Mutational analysis of a nanobody designed against a Lutzomyia longipalpis MD-2-related protein

The target is the MD-2-related lipid-recognition domain-containing protein of Lutzomyia longipalpis.

Target sequence: MVRATGIPAQTPPPQMLTYVNITGCAGTACTINEGSTESVEVAFTSAGNYPRLYVNGTATVAGVQLAPQQISTCDSSVTGTNRCPIVPGRVVLSTSRSDLSIVRGTYTATIQLRIGSNTAVTPILFCSQATLTITVN

Starting nanobody, numbered sequentially along the chain: QVQLQESGGGLVQAGGSLRLSCAASGSISNAFKMTWYRQAPGKQREWVATMFIVGIIRYASSVEGRFTLSRDNAKNTVYLQMNSLKPEDTAVYYCNLVGFLREYWGQGTQVTVSS

Computed backbone of the complex, before any changes:
């Protein structure tokens, strides 16, 4: 389970995600094996009803910032519970990515997730940020 | 949302060349990795080449020295230059982009190398 460390300056402040689970991670130390599928799972508690929420993800890997991505909780590539539409209660969302293990090495990554009810993600409703040490075998 | 479209496939004689393109509707300049795979009928999908965000490029041993992977960030396009083509290179070629949250696949482009 990955622990979050940063909160955007905003009024009202966003809620932290209940957890972020990444396949192969124990806390902030992660291992990716050749040929494996890597999943990211997040959870939070919604106080409201939403037709969908938007998840913005950014990351810096080895000092290089990845192109930002946005997904919707209703996208066909997203699985989970209470995701499309969302009603009050616990939400679990999961996505996966294949085969991150072709280049062996140890990398530092900083990840940031921000969730909101519109495509601009303003205001930010839920968030998480973490720095990971990733070993690719 | 990123969408990928392969092009450049076709019929070519052995020894010939083709350049495949994978055009993305969003920025690919800093994707975590960009990969070409190929699949011949009745066979498992085969890894061909990968470009990683850190600038490392790797090739399958069956294509190394003959294929070259490159990108043009201004056009959001990744290229696979295929030289000295062999009948064994006949396959549908797929591009794959892996980002932070999810991955994307193109629809594939057919490459046929005749004797």
């Amino acid at each position: 389970m990955v622990r979050a460390t940063g909160i955007p300056a905003q009024t009202p402040p966003p809620q932290m995600l209940t957890y972020v689970n990444i396949t192969g991670c124990a806390g902030t130390a992660c291992t990716i094996n050749e040929g494996s599928t890597e999943s990211v799972e997040v959870a939070f508690t919604s106080a409201g009803n939403y037709p969908r929420l938007y998840v913005n993800g950014t990351a810096t890997v080895a000092g290089v910032q990845l192109a930002p991505q946005q997904i919707s909780t209703c996208d066909s590539s997203v699985t989970g519970t209470n995701r499309c539409p969302i009603v009050p209660g616990r939400v679990v969302l999961s996505t996966s990515r294949s085969d991150l293990s072709i280049v062996r090495g140890t990398y530092t990554a900083t990840i940031q997730l921000r969730i909101g009810s519109n495509t601009a993600v303003t205001p930010i409703l839920f968030c998480s940020q973490a720095t990971l040490t990733i070993t690719v075998n | 949302q990123v969408q990928l479209q392969e092009s450049g496939g076709g019929l070519v004689q052995a020894g010939g060349s083709l350049r495949l393109s994978c055009a993305a509707s969003g920025s690919i300049s800093n994707a975590f990795k960009m990969t070409w795979y190929r699949q011949a009928p009745g066979k498992q999908r085969e890894w061909v080449a990968t470009m990683f965000i850190v600038g490392i490029i790797r090739y399958a041993s069956s294509v190394e020295g003959r294929f070259t992977l490159s990108r043009d960030n201004a056009k959001n396009t990744v290229y696979l230059q295929m030289n000295s083509l062999k009948p064994e290179d006949t396959a549908v070629y797929y591009c794959n982009l892996v980002g932070f949250l999810r991955e994307y696949w193109g629809q594939g482009t057919q490459v046929t190398v005749s004797s």

All structures and effects described here come from a predictive model, not from measurement, and real binding may differ.

Trial 1. The template, meaning the best design so far, receives T50S in CDR2 and L101V, E103D and Y104D in CDR3. L101 lies against target G57, Q69 and I71, with backbone hydrogen bonds to Q69 and T95. E103 hydrogen-bonds to target S98, Y104 grazes Q69, and T50 has no persistent partner. The predicted verdict is that the set destabilizes binding. V101 stays beside Q69 and I71 but loses G57 and T95, while D103 trades S98 for a salt bridge to R97. The shorter valine may fill its site less well, though the four effects cannot be separated.

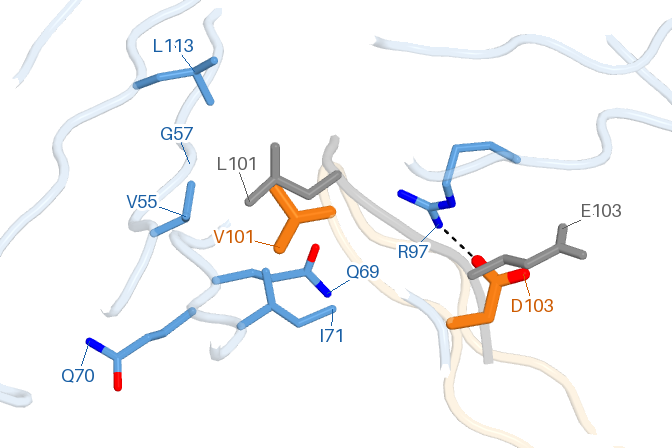
L101V and E103D near target G57, Q69, I71 and R97, with old side chains in gray, new ones in orange and target residues in blue. The close-ups each come from a single predicted structure, whose polar contacts are dashed; only those that persist from model to model count as bonds in the text.

Trial 2. The mutations are R58I, V98S, F100M and E103I. F100 rests on the target's strands at G57, T58, A59, I111 and L113. V98 touches target R97, E103 bonds to S98, and R58 skims V103. The binder bearing these changes is predicted to engage the target far less tightly than the template does. The model cannot place it reliably. A flexible methionine may be a poor substitute for a flat ring on this largely nonpolar patch, and isoleucine cannot reproduce the side-chain hydrogen bonds of E103.

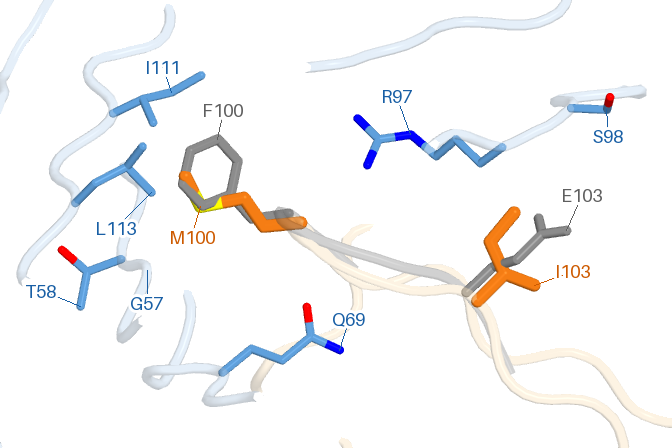
F100M and E103I with target G57, T58, S98, I111 and L113.

Trial 3. A31F enlarges a CDR1 residue that only brushes target L66, and I53D alters a CDR2 residue that leans on V64 and L66. With this pair, predicted binding weakens sharply. No dependable complex emerges. Aspartate is the likelier cause, since a charge pressed against valine and leucine gives up water without gaining a partner.

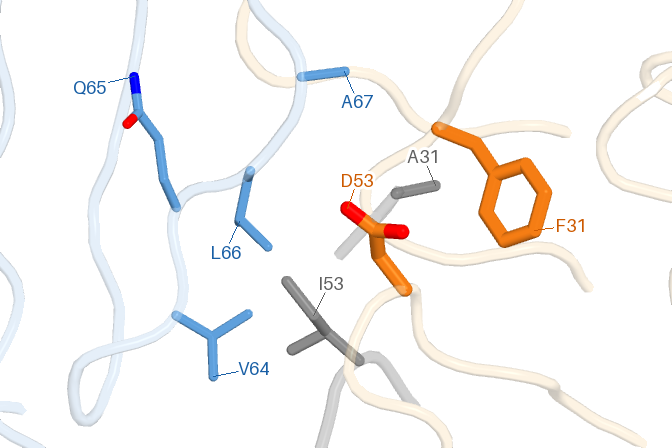
I53D and A31F beside target V64, Q65, L66 and A67.

Trial 4. This trial combines N30D, T50D, V98P and F100I. N30 hydrogen-bonds to the backbone of target Q65 and A67, and T50 makes no lasting contact. V98 meets target R97, and F100 covers the patch around A59 and I111. The prediction is a large reduction in binding. The binder's position becomes uncertain, so no single cause can be assigned. Loss of the F100 ring is one candidate, and aspartate also lacks the side-chain hydrogen-bond donor of N30.

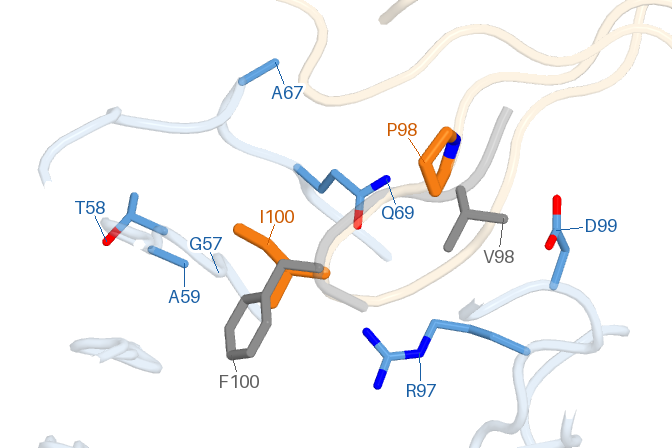
F100I and V98P among target G57, T58, A59, R97 and D99.

Trial 5. L101V and R102I change neighbouring CDR3 residues that both contact target I71 and bond to Q69 through their backbones. R102 also forms a salt bridge with target D75 and a hydrogen bond with S77. The variant shows much poorer predicted binding. It has no well-defined docking, whereas the L101V-containing variant of trial 1 does. This suggests a cost to losing the arginine, whose polar contacts isoleucine cannot make.

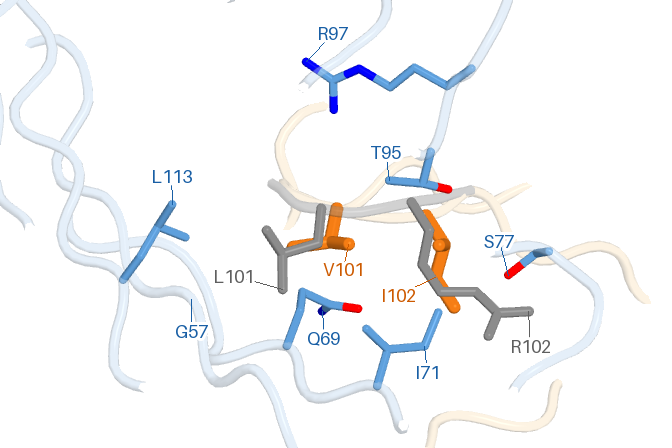
L101V and R102I with target G57, Q69, I71 and S77.

Trial 6. K33W replaces a CDR1 lysine that hydrogen-bonds to the backbone of target D99, and L101I reshapes the residue beside G57, Q69 and I71. If both are made, the binder is expected to bind far worse. Its placement is unresolved. Tryptophan may be too bulky for the lysine's polar site, and isoleucine, which branches next to the backbone, may fit differently from leucine.

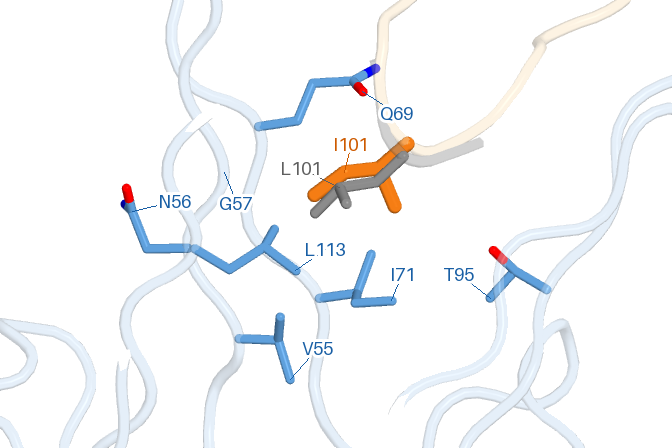
L101I near target V55, G57, Q69 and I71.

Trial 7. The mutations are S27G, T50D, G99P and L101T. S27 lightly touches target A67, T50 has no regular contact, G99 skirts Q69 and R97, and L101 adjoins I71. The combination is predicted to be strongly destabilizing for binding. No credible arrangement is found. Proline could distort CDR3 just before its backbone bonds to Q69, and threonine offers less nonpolar surface than leucine.

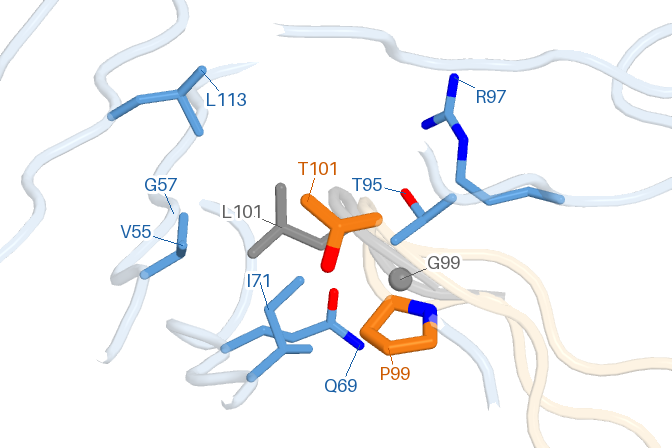
L101T and G99P, overlaid on the template's pose, with target G57, Q69, I71 and R97.

Trial 8. N30I, V98F, F100T and R102Y are introduced together. N30 contacts target Q65 to A67, V98 contacts R97, F100 spans the strand patch, and R102 reaches I71, D75 and S77. This binder is predicted to hold the target much less tightly than the template does. The model settles on no trustworthy complex. Threonine probably leaves much of the F100 site empty, but the other mutations also remove useful polar groups or add bulk.

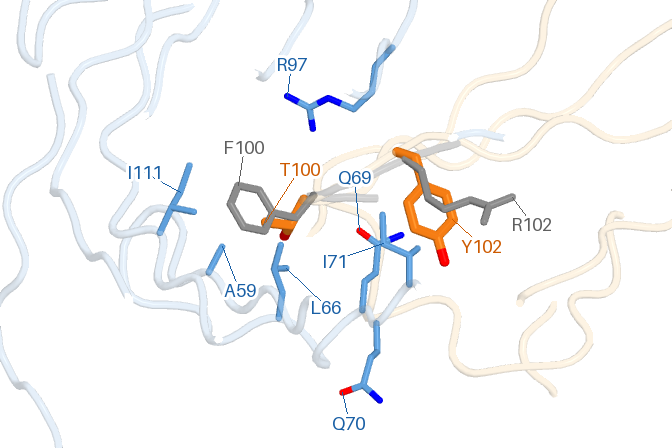
F100T and R102Y with target A59, Q69, I71 and I111.

Trial 9. G99L and L101F enlarge the residues on either side of F100. G99 has only glancing contact with target Q69 and R97, while L101 sits against G57, Q69 and I71. With these mutations, computed binding falls steeply. The interface can no longer be modelled with confidence. Crowding is a plausible reason: extra hydrophobic bulk helps only where there is room for it.

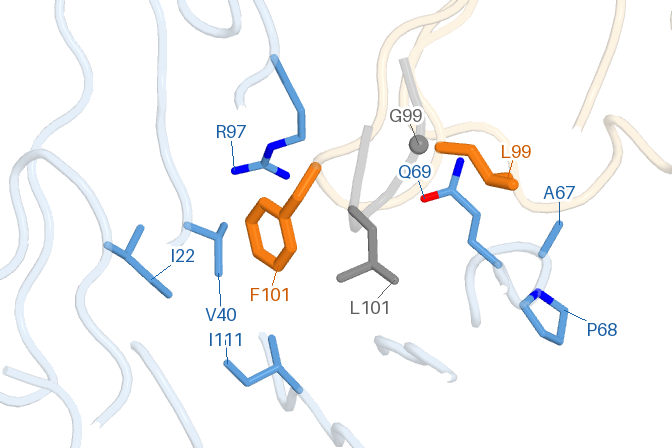
L101F and G99L, superimposed on the template's pose, near target V40, Q69, R97 and I111.

Trial 10. F32L changes a CDR1 residue touching target L66 and L100, and F52Y changes a CDR2 residue touching I102. The predicted effect on binding is negligible, and the template is retained. Both new side chains keep the same partners, although the backbone bond between binder N30 and target A67 disappears. Leucine apparently supplies enough nonpolar surface, and tyrosine preserves the ring against I102.

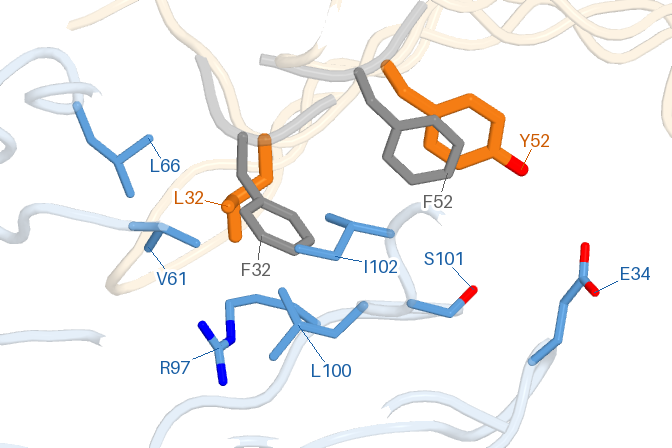
F32L and F52Y with target L66, L100 and I102.

Trial 11. K33F and R102D replace two basic residues, the first bonded to the backbone of target D99 and the second paired with D75. The variant shows far poorer binding in the prediction. No reliable binding mode remains. Aspartate would put like charges together near D75, and phenylalanine cannot donate the lysine's hydrogen bond, so either could be responsible.

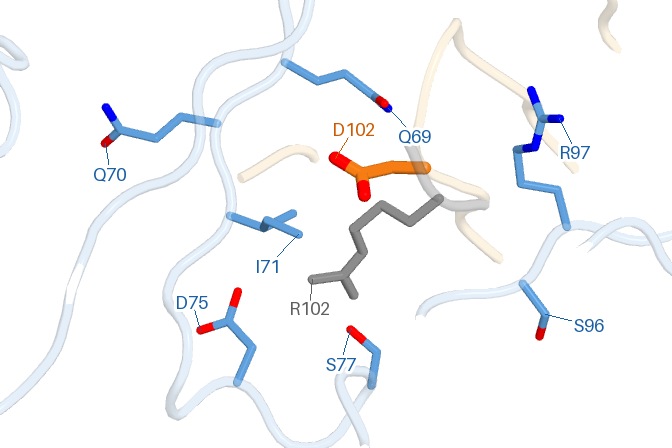
R102D, laid over the template's pose, with target Q69, I71, D75 and S77.

Trial 12. The set comprises N30S, F32L, V54L and E103Y. N30 bonds to target Q65 and A67, F32 touches L66 and L100, V54 in CDR2 just reaches A62, and E103 bonds to S98. If these mutations are made, the binder is expected to bind about equally well, so the template stands. S30 and L32 lose partners, but binder S29 takes over the backbone bond to target A67. L54 meets A62 and V64, and Y103 lies against R97. Gains and losses seem to cancel, implying that neither N30 nor E103 is indispensable.

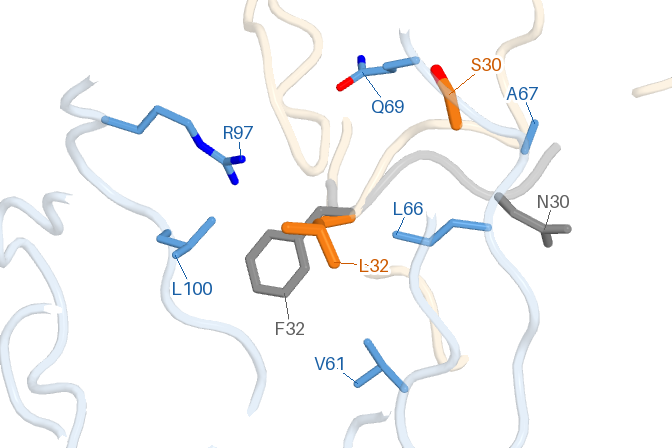
N30S and F32L, with the old binder overlaid on the new pose, beside target L66, A67 and L100.

Trial 13. A31Y enlarges the alanine that brushes target L66, and I56V shortens a CDR2 residue resting on V103. The predicted verdict is that the pair stabilizes binding, and it becomes the template. Y31 lies against target A67, V56 keeps V103, and binder V54 now reaches V103 too. The ring may add useful surface while the smaller valine lets CDR2 settle, but neither is tested alone.

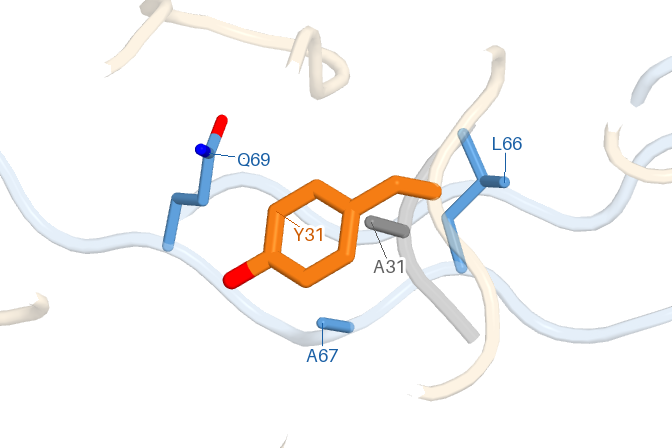
A31Y beside target L66, A67 and Q69.

Trial 14. F32L and F52Y return, joined by I53L and V54F. In this template, F32 touches target V61, L66, L100 and I102, and F52 touches S101 to V103. I53 meets V64 and L66, and V54 meets V103. The binder bearing all four is predicted to engage the target more tightly, and it replaces the template. F54 extends to V61, A62, V64 and Y107, and L53 contacts V61 and L66. L32 and Y52 keep only some of the earlier partners, and binder N30 loses some contact. Since F32L and F52Y together are neutral in trial 10, the gain plausibly comes from better hydrophobic coverage at 53 and 54, although the template differs.

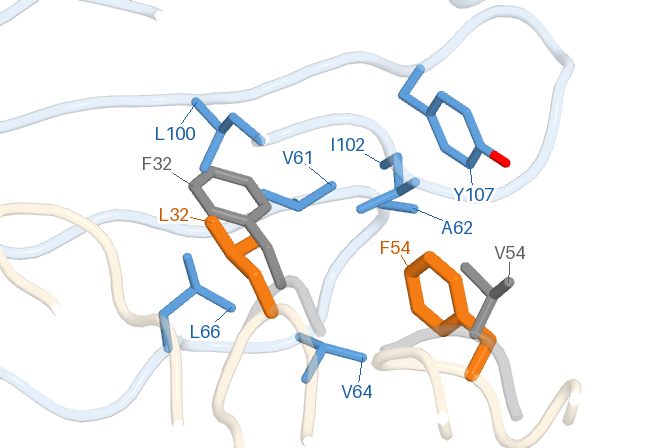
F32L and V54F among target V61, A62, V64, L66, L100 and Y107.

Trial 15. L53D alters the leucine against target V61 and L66, and L101I alters the one against G57, Q69 and I71. With the two together, predicted binding drops substantially. The binder has no convincing placement. As in trial 3, aspartate at 53 would face a hydrophobic surface, though L101I may share the blame.

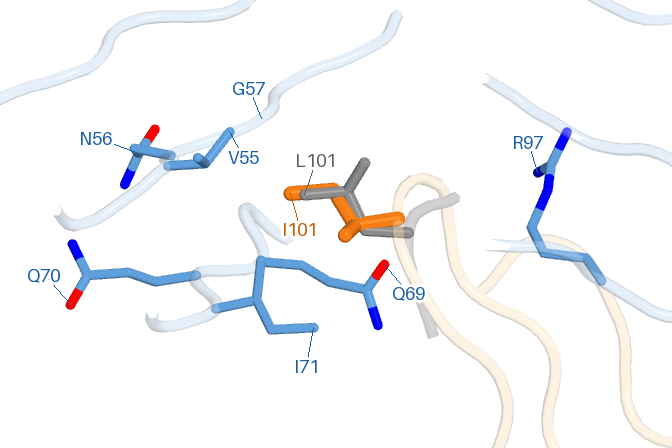
L101I with target G57, Q69, Q70 and I71.

Trial 16. Y52S removes the ring lying on target I102 and V103, and L101R changes the leucine beside G57 and I71. The model predicts greatly reduced binding. It offers no secure docking. Serine is probably too small to cover the nonpolar loop residues, and arginine brings a long, charged side chain into a site that appears to suit leucine.

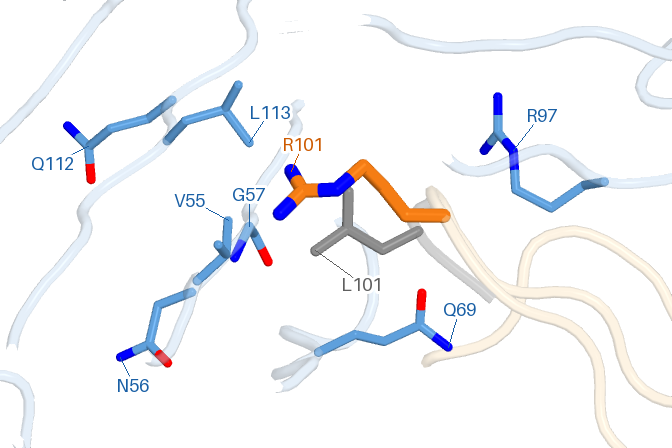
L101R, placed on the template's pose, near target V55, G57, Q69 and L113.

Trial 17. Y31F removes the hydroxyl from the ring touching target A67. G99S adds a side chain to the glycine whose backbone now bonds to target R97. The variant shows much poorer predicted binding. Yet those contacts persist, and binder S99 and Y104 both gain hydrogen bonds to target Q69, so the contacts do not explain the loss. CDR3 may need glycine's conformational freedom, or the tyrosine hydroxyl may matter indirectly.

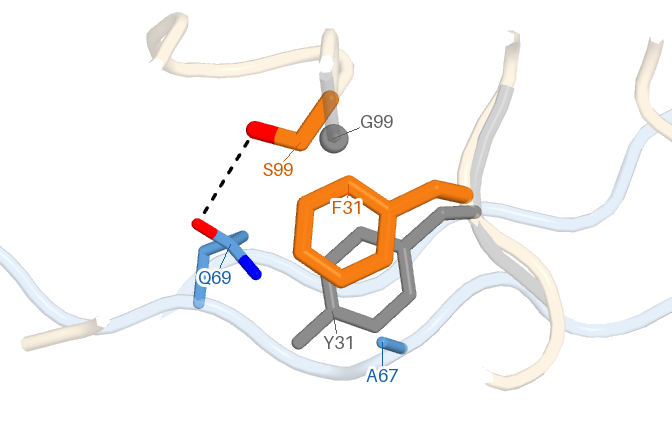
G99S and Y31F beside target A67 and Q69.

Trial 18. V56T adds polarity to the residue on target V103, and V98P changes a CDR3 residue that now only grazes L100. If both are made, the binder is expected to bind better, and they are carried forward. T56 keeps V103, and P98 lightly touches target S98 to L100. Binder Q1 gains a hydrogen bond to the backbone of Q70, and L32 reaches I102. Meanwhile F54 loses V61 and A62, and G99 loses its bond to R97. Proline may hold CDR3 in a favorable shape, though its effect is not isolated. Its acceptance here suggests that the loss in trial 4 stems from the accompanying mutations or the different template.

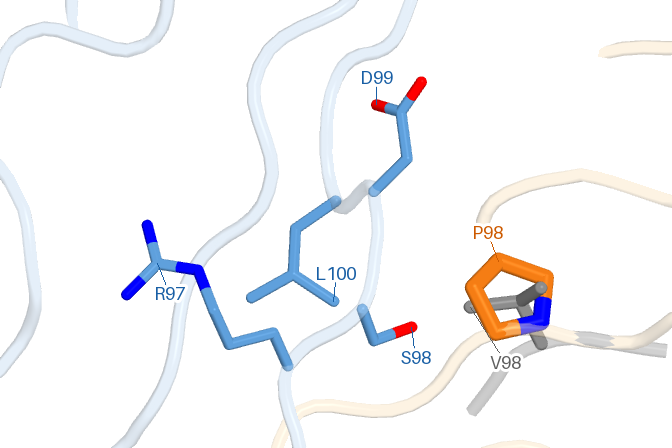
V98P alongside target R97, S98, D99 and L100.

The design from trial 18 is the best overall, with a confidently modelled interface and far better predicted binding than the start. It carries A31Y, F32L, F52Y, I53L, V54F, I56T and V98P.

Final sequence: QVQLQESGGGLVQAGGSLRLSCAASGSISNYLKMTWYRQAPGKQREWVATMYLFGTIRYASSVEGRFTLSRDNAKNTVYLQMNSLKPEDTAVYYCNLPGFLREYWGQGTQVTVSS

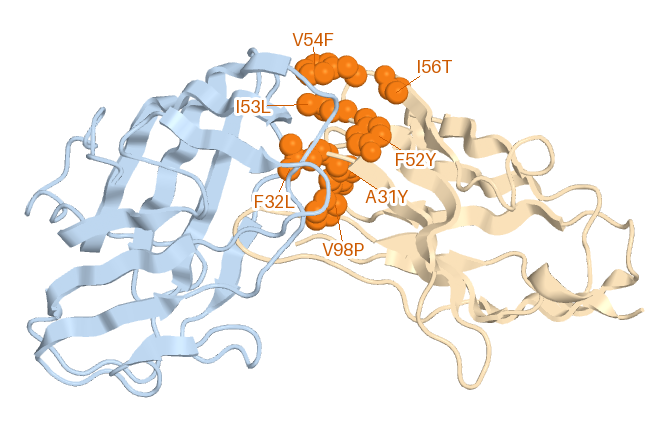
The final complex, with the target in pale blue, the binder in pale orange and side chains that differ from the start as orange spheres.

The predictions favor a binder that preserves G99, F100, L101 and R102 in CDR3. F100 supplies a ring for the target patch of V40, G57 to A59, I111 and L113. L101 supplies a nonpolar chain against I71 and L113, and the backbone from 100 to 102 hydrogen-bonds to target Q69. Every variant altering this segment is predicted to bind worse, as are both that replace K33, which in the final model forms a salt bridge with target D99. These mutations always come in combination, so their individual costs remain uncertain.

The predicted gains come from trials that change the surrounding positions. The model favors tyrosine at binder 31 against target A67, and nonpolar residues at 32 and 53 against L66 and its hydrophobic neighbours. It also favors aromatic rings at 52, over I102 and V103, and at 54, beside Y107. Valine or threonine at 56 and proline at 98 fit well. The predictions argue against an acid at 53 or 102, an aromatic at 33, any side chain at 99, and reshaping F100 or L101, even conservatively.